Biochemist: What surface does this antibody Fv cover on its target, a bacterial DUF433 domain-containing protein?

Target: MKTYSEVITISPEIMHGTPVFSGTRVPIQTAIDYFKGGETIDDFLEGFPSVTKEQVLQLLDLLVTNLPVFAA

Starting design: VH: QVQLQESGPGLVKPSQTLSLTCTVSGYSITRMFYWNWIRQHPGKGLEWIGYIYSDGSTDYNPSLKSRVTISRDTSKNQFSLKLSSVTAADTAVYYCARGGYDSFYWGQGTLVTVSS VL: DVVMTQSPLSLPVTLGQPASISCRSSQSLQDEGVPAFLEWFQQRPGQSPRLLIYGGSNRFSGVPDRFSGSGSGTDFTLKISRVEAEDVGVYYCYQDYSTVGTFGQGTKLEIK

Modelled complex:
Amino acid sequence: MKTYSEVITISPEIMHGTPVFSGTRVPIQTAIDYFKGGETIDDFLEGFPSVTKEQVLQLLDLLVTNLPVFAA
Amino acid sequence: QVQLQESGPGLVKPSQTLSLTCTVSGYSITRMFYWNWIRQHPGKGLEWIGYIYSDGSTDYNPSLKSRVTISRDTSKNQFSLKLSSVTAADTAVYYCARGGYDSFYWGQGTLVTVSS
Amino acid sequence: DVVMTQSPLSLPVTLGQPASISCRSSQSLQDEGVPAFLEWFQQRPGQSPRLLIYGGSNRFSGVPDRFSGSGSGTDFTLKISRVEAEDVGVYYCYQDYSTVGTFGQGTKLEIK
């Protein structure tokens, strides 16, 4: 399982605390806004080539992996 | 692929308002990216004028801020520059451009001459 | 305001030889572990500029691999490993680390 820090970089000393894809200056929020607007992963990657498809897929995997389990 | 095309009058009289429009195709100006205006005076380098971001917010070059307005018409996928109170010093080639973290695409440029 | 200083301002180069252009900023353009907010543009005679390098060292799509960018912090370099006739033009560094973008003065590359 990929760790949070291998996919996302967050630090108050880095882009004023804005979370970015690790190794890039591209905010995570930029990707989230893109997808919420109905655009595809491939369209995002075309506009932000410093981000890899693997990083986007790993980001989505982290969301699923960290979903809370709801007890009945 | 995104394409940008500047349009507007090539000749503007002193004290008038310079008004240019950038027509964008291949990408919606409301999605992402910074929609810039940049100019180049004859025989000189490039000067950033300002941008309108995809959410409609703007930032301007402080040296020009009092005279600049950048706006958009999202229904036409266009963004525009207004520069008030022009003088001969505003004669330049004006470019629109889409700026991003990992990309930058320029229009063809349009010459605006400020002359009586 | 971030001041961008290029050197040289004029660069005559023999065809097939390397070329190197320096860009220095008045403040750091880079947070540790994040690519710099530094771009290189090429403007061929009579054309609009085009992006060559983004993030200090990343080659933009369609840019030949003879172009490379390096540097960090306040010092950046654009290199052309073997200059070709089509490389004639003016090269600009650009920062967008601050909310106000600024360009270097430009470096005019000519074949000698």

Structural biologist: The light chain covers target loops around I14, M15 and R25, pairing light E39 with R25. The heavy chain spans P27, the helical T30, D33 and Y34, and loop residues E39 and F48 to S50. Numbering is sequential along each chain, and residues not marked heavy or light are the target's. All structures and effects on binding here come from a prediction model, not from experiment.

Biochemist: The first candidate is heavy F33Y + light D31Y. Heavy F33 rests against F48, while light D31 touches I14 and hydrogen-bonds to the M15 backbone. How does it fare?

Structural biologist: It ranks higher than the start and becomes the best design so far. Heavy Y33 reaches Y34 as well as F48, and light Y31 trades the hydrogen bond for packing against I14 and M15. Wider hydrophobic contact may help, though either replacement could be responsible.

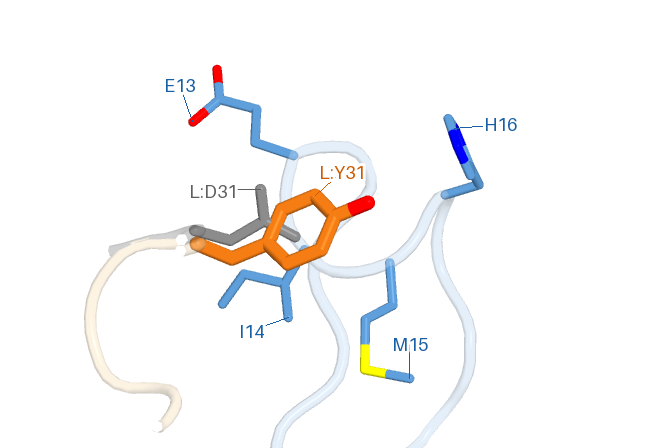
Light D31Y beside target E13 to H16, with the old side chain gray, the new one orange and target residues blue. These views use one predicted model apiece and draw its polar contacts as dashes; the text counts only contacts that most of the models share.

Biochemist: What about heavy S54Y + heavy T58I, in CDR-H2, where neither residue has a lasting contact?

Structural biologist: Predicted binding is stronger, so both carry forward. Heavy Y54 lies against D33 and hydrogen-bonds to it, while heavy I58 stays off the target. The tyrosine's longer reach is the likelier explanation, but it isn't isolated.

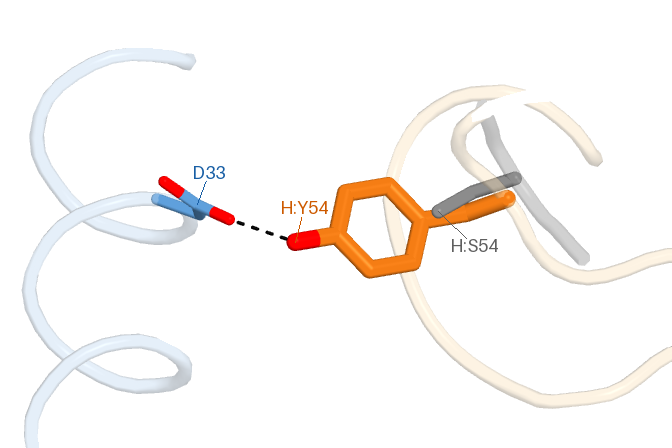
Heavy S54Y with target D33.

Biochemist: Next is heavy R31E + light G33L + light F37I + light G55R. Heavy R31 touches G37 and forms a salt bridge with E39. Light F37 meets M15 and R25, and the glycines graze G23 and R25, respectively.

Structural biologist: It ranks far lower and is dropped. The model finds no reliable placement, so the new contacts are unknown. An acid near target E39 and an arginine near R25 could both be repelled.

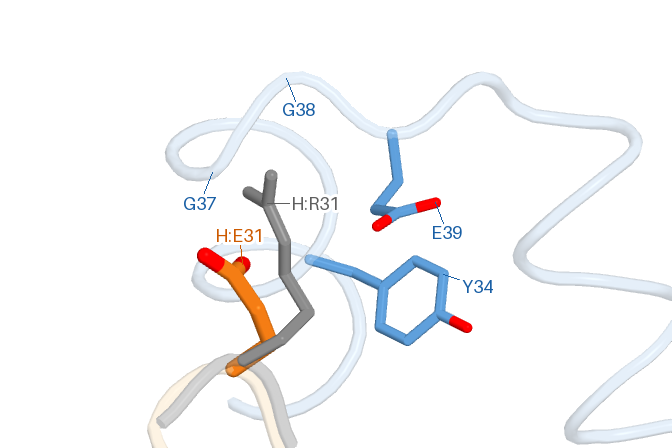
Heavy R31E, overlaid on the earlier pose, near target Y34, G37 and E39.

Biochemist: And heavy R31L + heavy Y101S + light E32Y + light G55W? Heavy Y101, in CDR-H3, touches R25 and P27 and bonds to R25 through backbone. Light E32 brushes I14, and the other two sit as before.

Structural biologist: Predicted affinity is much lower, with no trustworthy pose. Leucine cannot keep the salt bridge, serine offers little packing surface, and tryptophan may crowd the area near R25. Any of these could contribute, and nothing is kept.

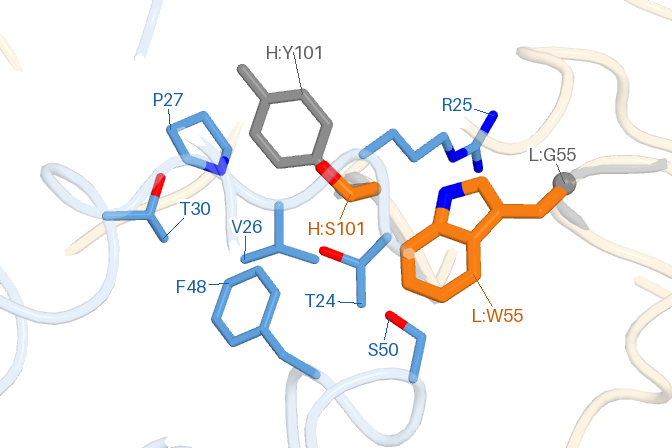
Heavy Y101S and light G55W, overlaid on the earlier pose, near target R25, P27 and S50.

Biochemist: Heavy Y54L + light E39F replaces the hydrogen-bond partner of D33 and the salt-bridge partner of R25. What happens?

Structural biologist: The modelled interaction gets far weaker, so both originals stay. Heavy L54 loses hold of D33, light F39 only skims R25, and light A36 loses its backbone hydrogen bond to R25. These charged target residues probably need polar partners.

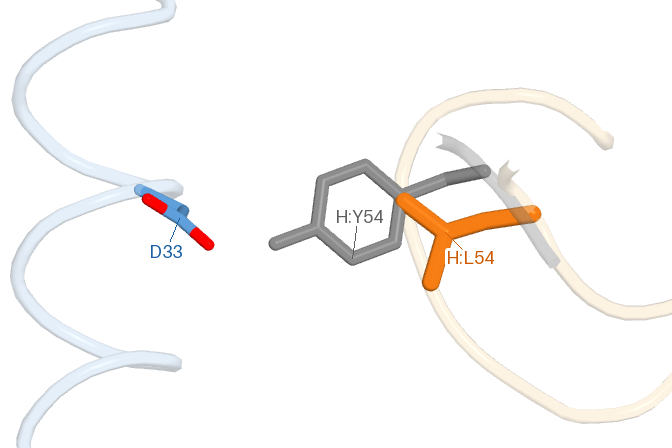
Heavy Y54L with target D33.

Biochemist: Now heavy M32S + heavy Y101E + light N58S + light S98T. Heavy M32 touches T30, Y34 and F48, heavy Y101 sits on R25 and P27, and neither light residue makes regular contact.

Structural biologist: This is predicted to boost binding, and all four are kept. Heavy E101 preserves the backbone bond and packing and adds V26. Heavy S32 touches only Y34, heavy Y27 gains packing there, and the light replacements remain off the target. An acid may suit the neighbourhood of R25, but no new salt bridge appears, so the cause is unclear.

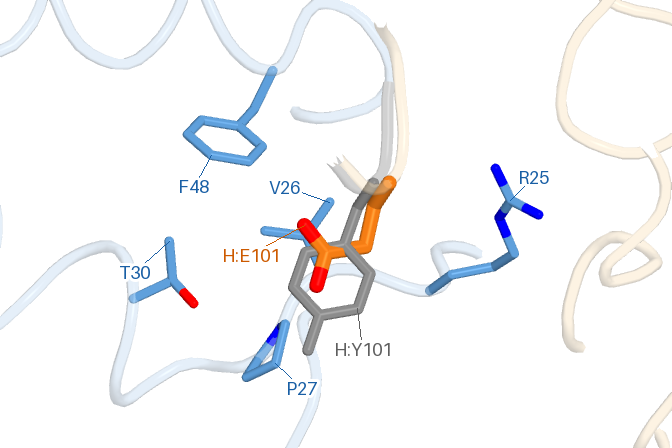
Heavy Y101E with target R25, V26 and P27.

Biochemist: What does light Y31E do alone? That CDR-L1 tyrosine now lies across E13, I14 and M15.

Structural biologist: Predicted binding is weaker, so tyrosine stays. The glutamate gives up I14 and M15 and sits close to E13, another acid. Lost packing and charge repulsion probably both count.

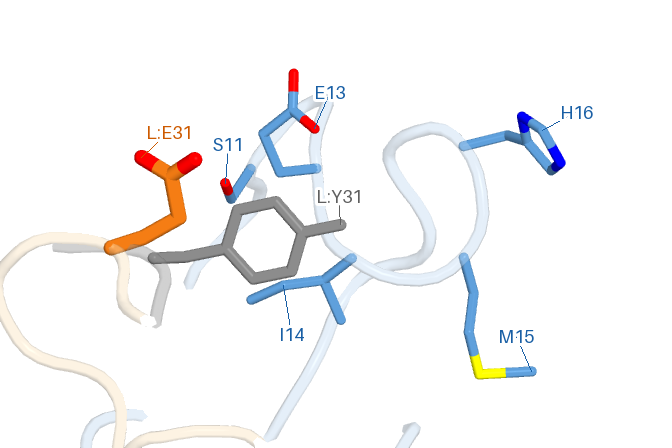
Light Y31E with target E13, I14 and M15.

Biochemist: Then light F37Y + light E39W, where the phenylalanine contacts M15 and R25 and the glutamate pairs with R25?

Structural biologist: The candidate ranks much lower and is set aside, with no dependable pose. Again an aromatic replaces the acid that complements R25. That is a plausible cause, although the added hydroxyl at light 37 may matter too.

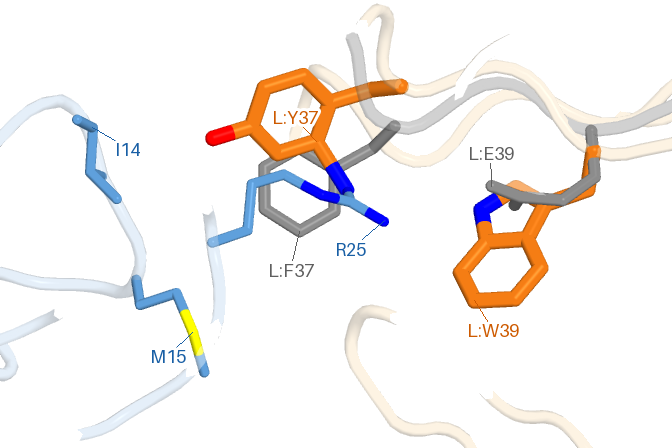
Light F37Y and light E39W with target I14, M15 and R25.

Biochemist: Heavy Y27F removes a hydroxyl from a CDR-H1 residue that both touches Y34 and hydrogen-bonds to it. With what result?

Structural biologist: Predicted affinity is higher, making this the best design so far. Heavy F27 still leans on Y34, which now hydrogen-bonds to heavy Y33 instead. Heavy R31 also gains packing and a hydrogen bond at the G37 backbone. Removing the hydroxyl seems to let the neighbours settle more favorably.

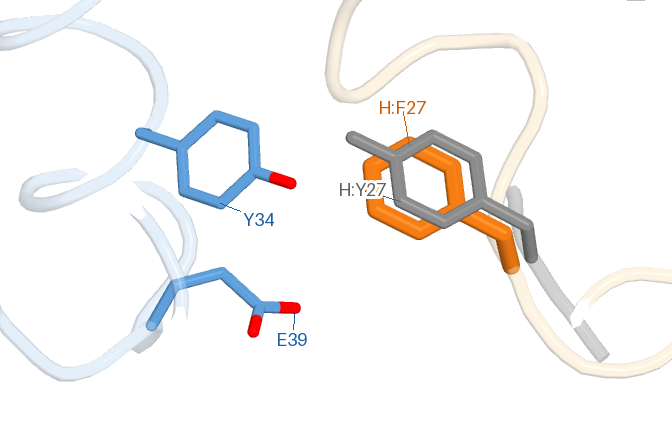
Heavy Y27F with target Y34 and E39.

Biochemist: How about heavy F27Y + light D96N? That puts the hydroxyl back beside Y34 and neutralizes an aspartate in marginal contact with R25.

Structural biologist: It is predicted to diminish binding, and neither is kept. Heavy Y27 bonds to Y34 again, heavy R31 loses G37, and light N96 remains marginal. This mirrors the previous result, so the hydroxyl may be explanation enough.

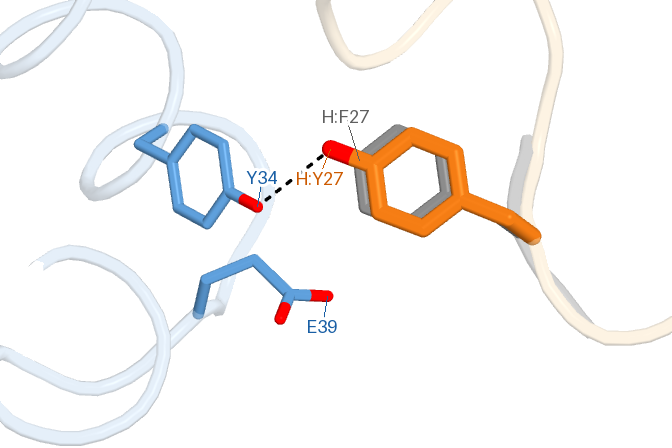
Heavy F27Y with target Y34 and E39.

Biochemist: Heavy F27L + light G55F changes the ring against Y34 and the CDR-L2 glycine at the edge of R25. How does that compare?

Structural biologist: Predicted binding is far weaker, no convincing pose emerges, and the pair is discarded. Leucine may fit Y34 less well than a flat ring. Every bulky replacement at light 55 has also accompanied a steep fall, suggesting little room, though none comes alone.

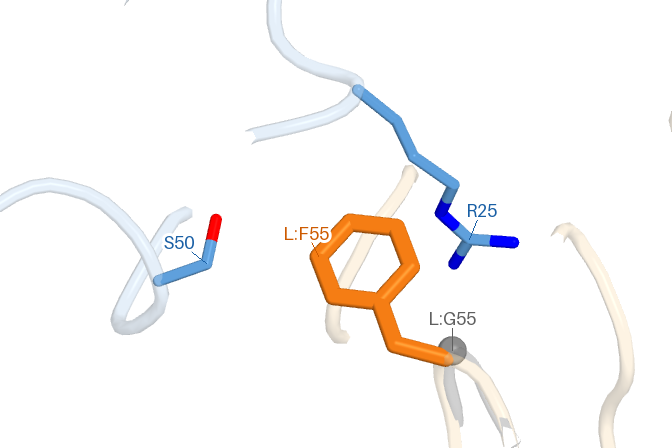
Light G55F, overlaid on the earlier pose, near target R25 and S50.

Biochemist: And heavy S103R, at a serine that just brushes G47?

Structural biologist: It ranks far lower, so serine remains. With no reliable pose, contacts cannot explain why. A long, charged side chain might disturb CDR-H3, where the adjacent heavy D102 holds F48, P49 and S50.

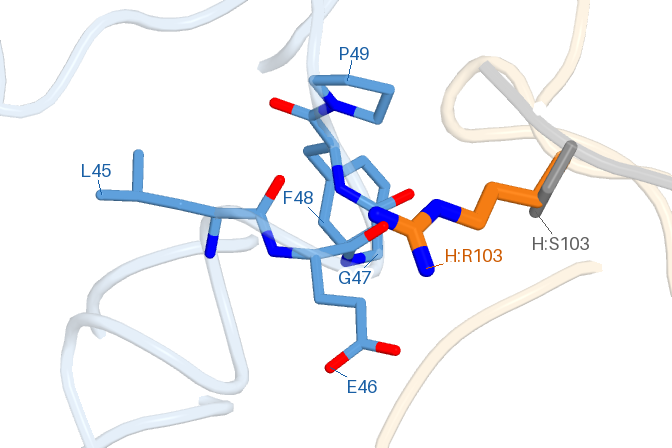
Heavy S103R, overlaid on the earlier pose, near target E46, G47 and F48.

Biochemist: Consider heavy Y33F + heavy Y53E + light Y31L + light E39D. Heavy Y33 bonds to Y34 and touches it and F48, and heavy Y53 grazes T30. Light Y31 covers E13 to M15, and light E39 pairs with R25.

Structural biologist: The modelled interaction gets much weaker, and none carries forward. Heavy F33 keeps its packing without the hydrogen bond, heavy E53 leaves the target, and light L31 misses M15. Light D39 retains the salt bridge. Small losses may add up, but they don't clearly explain so large a drop.

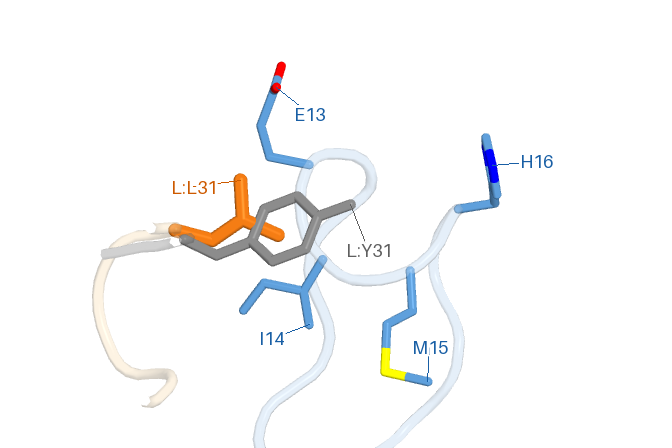
Light Y31L with target E13, I14 and M15.

Biochemist: What of light A36N, where the alanine bonds to R25 through backbone?

Structural biologist: Predicted affinity is lower, so alanine stays. The bond survives, and the contacts offer no explanation. Asparagine might favor a different loop shape.

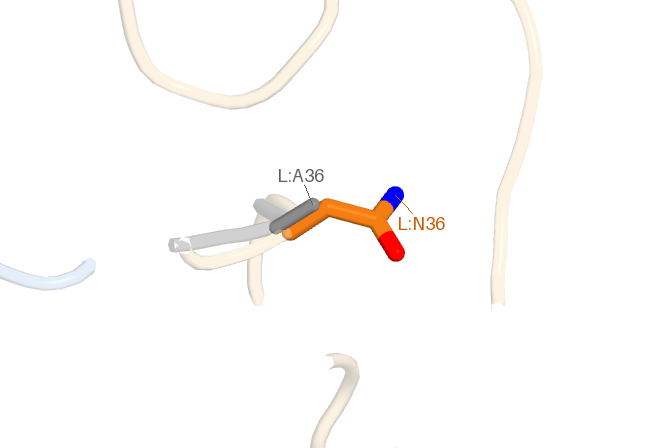
Light A36N, with no target residue close enough to draw.

Biochemist: Take heavy F27Y + heavy Y33F + heavy E101Y + light Y31G. Heavy F27 and heavy Y33 meet Y34, the latter also F48. Heavy E101 spans R25 to P27, and light Y31 spans E13 to M15.

Structural biologist: It ranks lower and is not kept. Heavy Y27 bonds to Y34 while heavy R31 again loses G37. Heavy F33 shifts from Y34 toward G47, and heavy Y101 keeps the glutamate's contacts. Light G31 only skims S11 and I14, and light F37 moves from M15 to I14. Looser coverage of Y34 and M15 may be the cost.

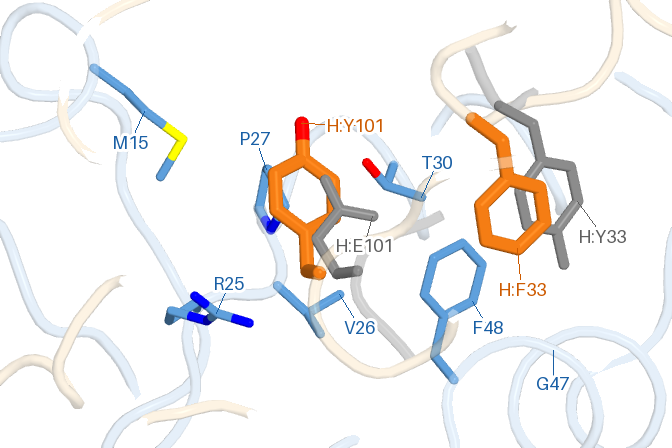
Heavy E101Y and heavy Y33F with target R25, P27, G47 and F48.

Biochemist: Which design is best overall?

Structural biologist: The one combining heavy Y27F + M32S + F33Y + S54Y + T58I + Y101E with light D31Y + N58S + S98T. It ranks far higher than the start, and its modelled interface is confident.

Final design: VH: QVQLQESGPGLVKPSQTLSLTCTVSGFSITRSYYWNWIRQHPGKGLEWIGYIYYDGSIDYNPSLKSRVTISRDTSKNQFSLKLSSVTAADTAVYYCARGGEDSFYWGQGTLVTVSS VL: DVVMTQSPLSLPVTLGQPASISCRSSQSLQYEGVPAFLEWFQQRPGQSPRLLIYGGSSRFSGVPDRFSGSGSGTDFTLKISRVEAEDVGVYYCYQDYTTVGTFGQGTKLEIK

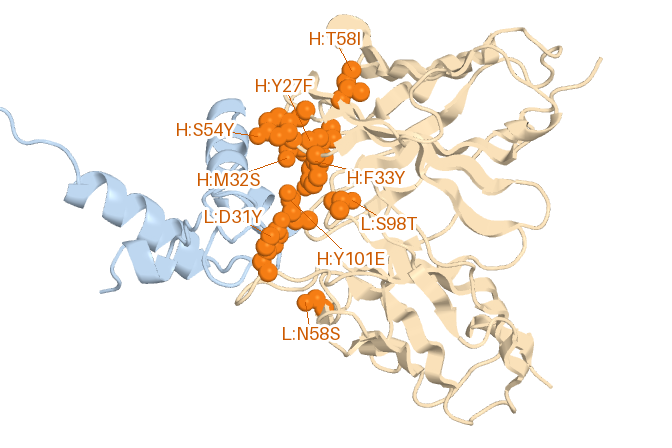
The whole final complex, with the target pale blue, the binder pale orange and side chains that differ from the start as orange spheres.

Biochemist: So what does this target want from a binder?

Structural biologist: The predictions favor surrounding R25 with an acid at light 39, a phenylalanine at light 37, and backbone hydrogen bonds from light A36 and heavy E101. Around Y34 they favor phenylalanine at heavy 27 and tyrosine at heavy 33, with heavy R31 pairing with target E39. Tyrosines also suit heavy 54, bonding to D33, and light 31, covering I14 and M15. Heavy D102 anchors S50, though it is never varied.

The single replacements argue against an acid at light 31, a hydroxyl on the ring at heavy 27, asparagine at light 36 and arginine at heavy 103. Less certainly, since those changes come in groups, the predictions favor avoiding bulk at light 55 and preserving both salt bridges.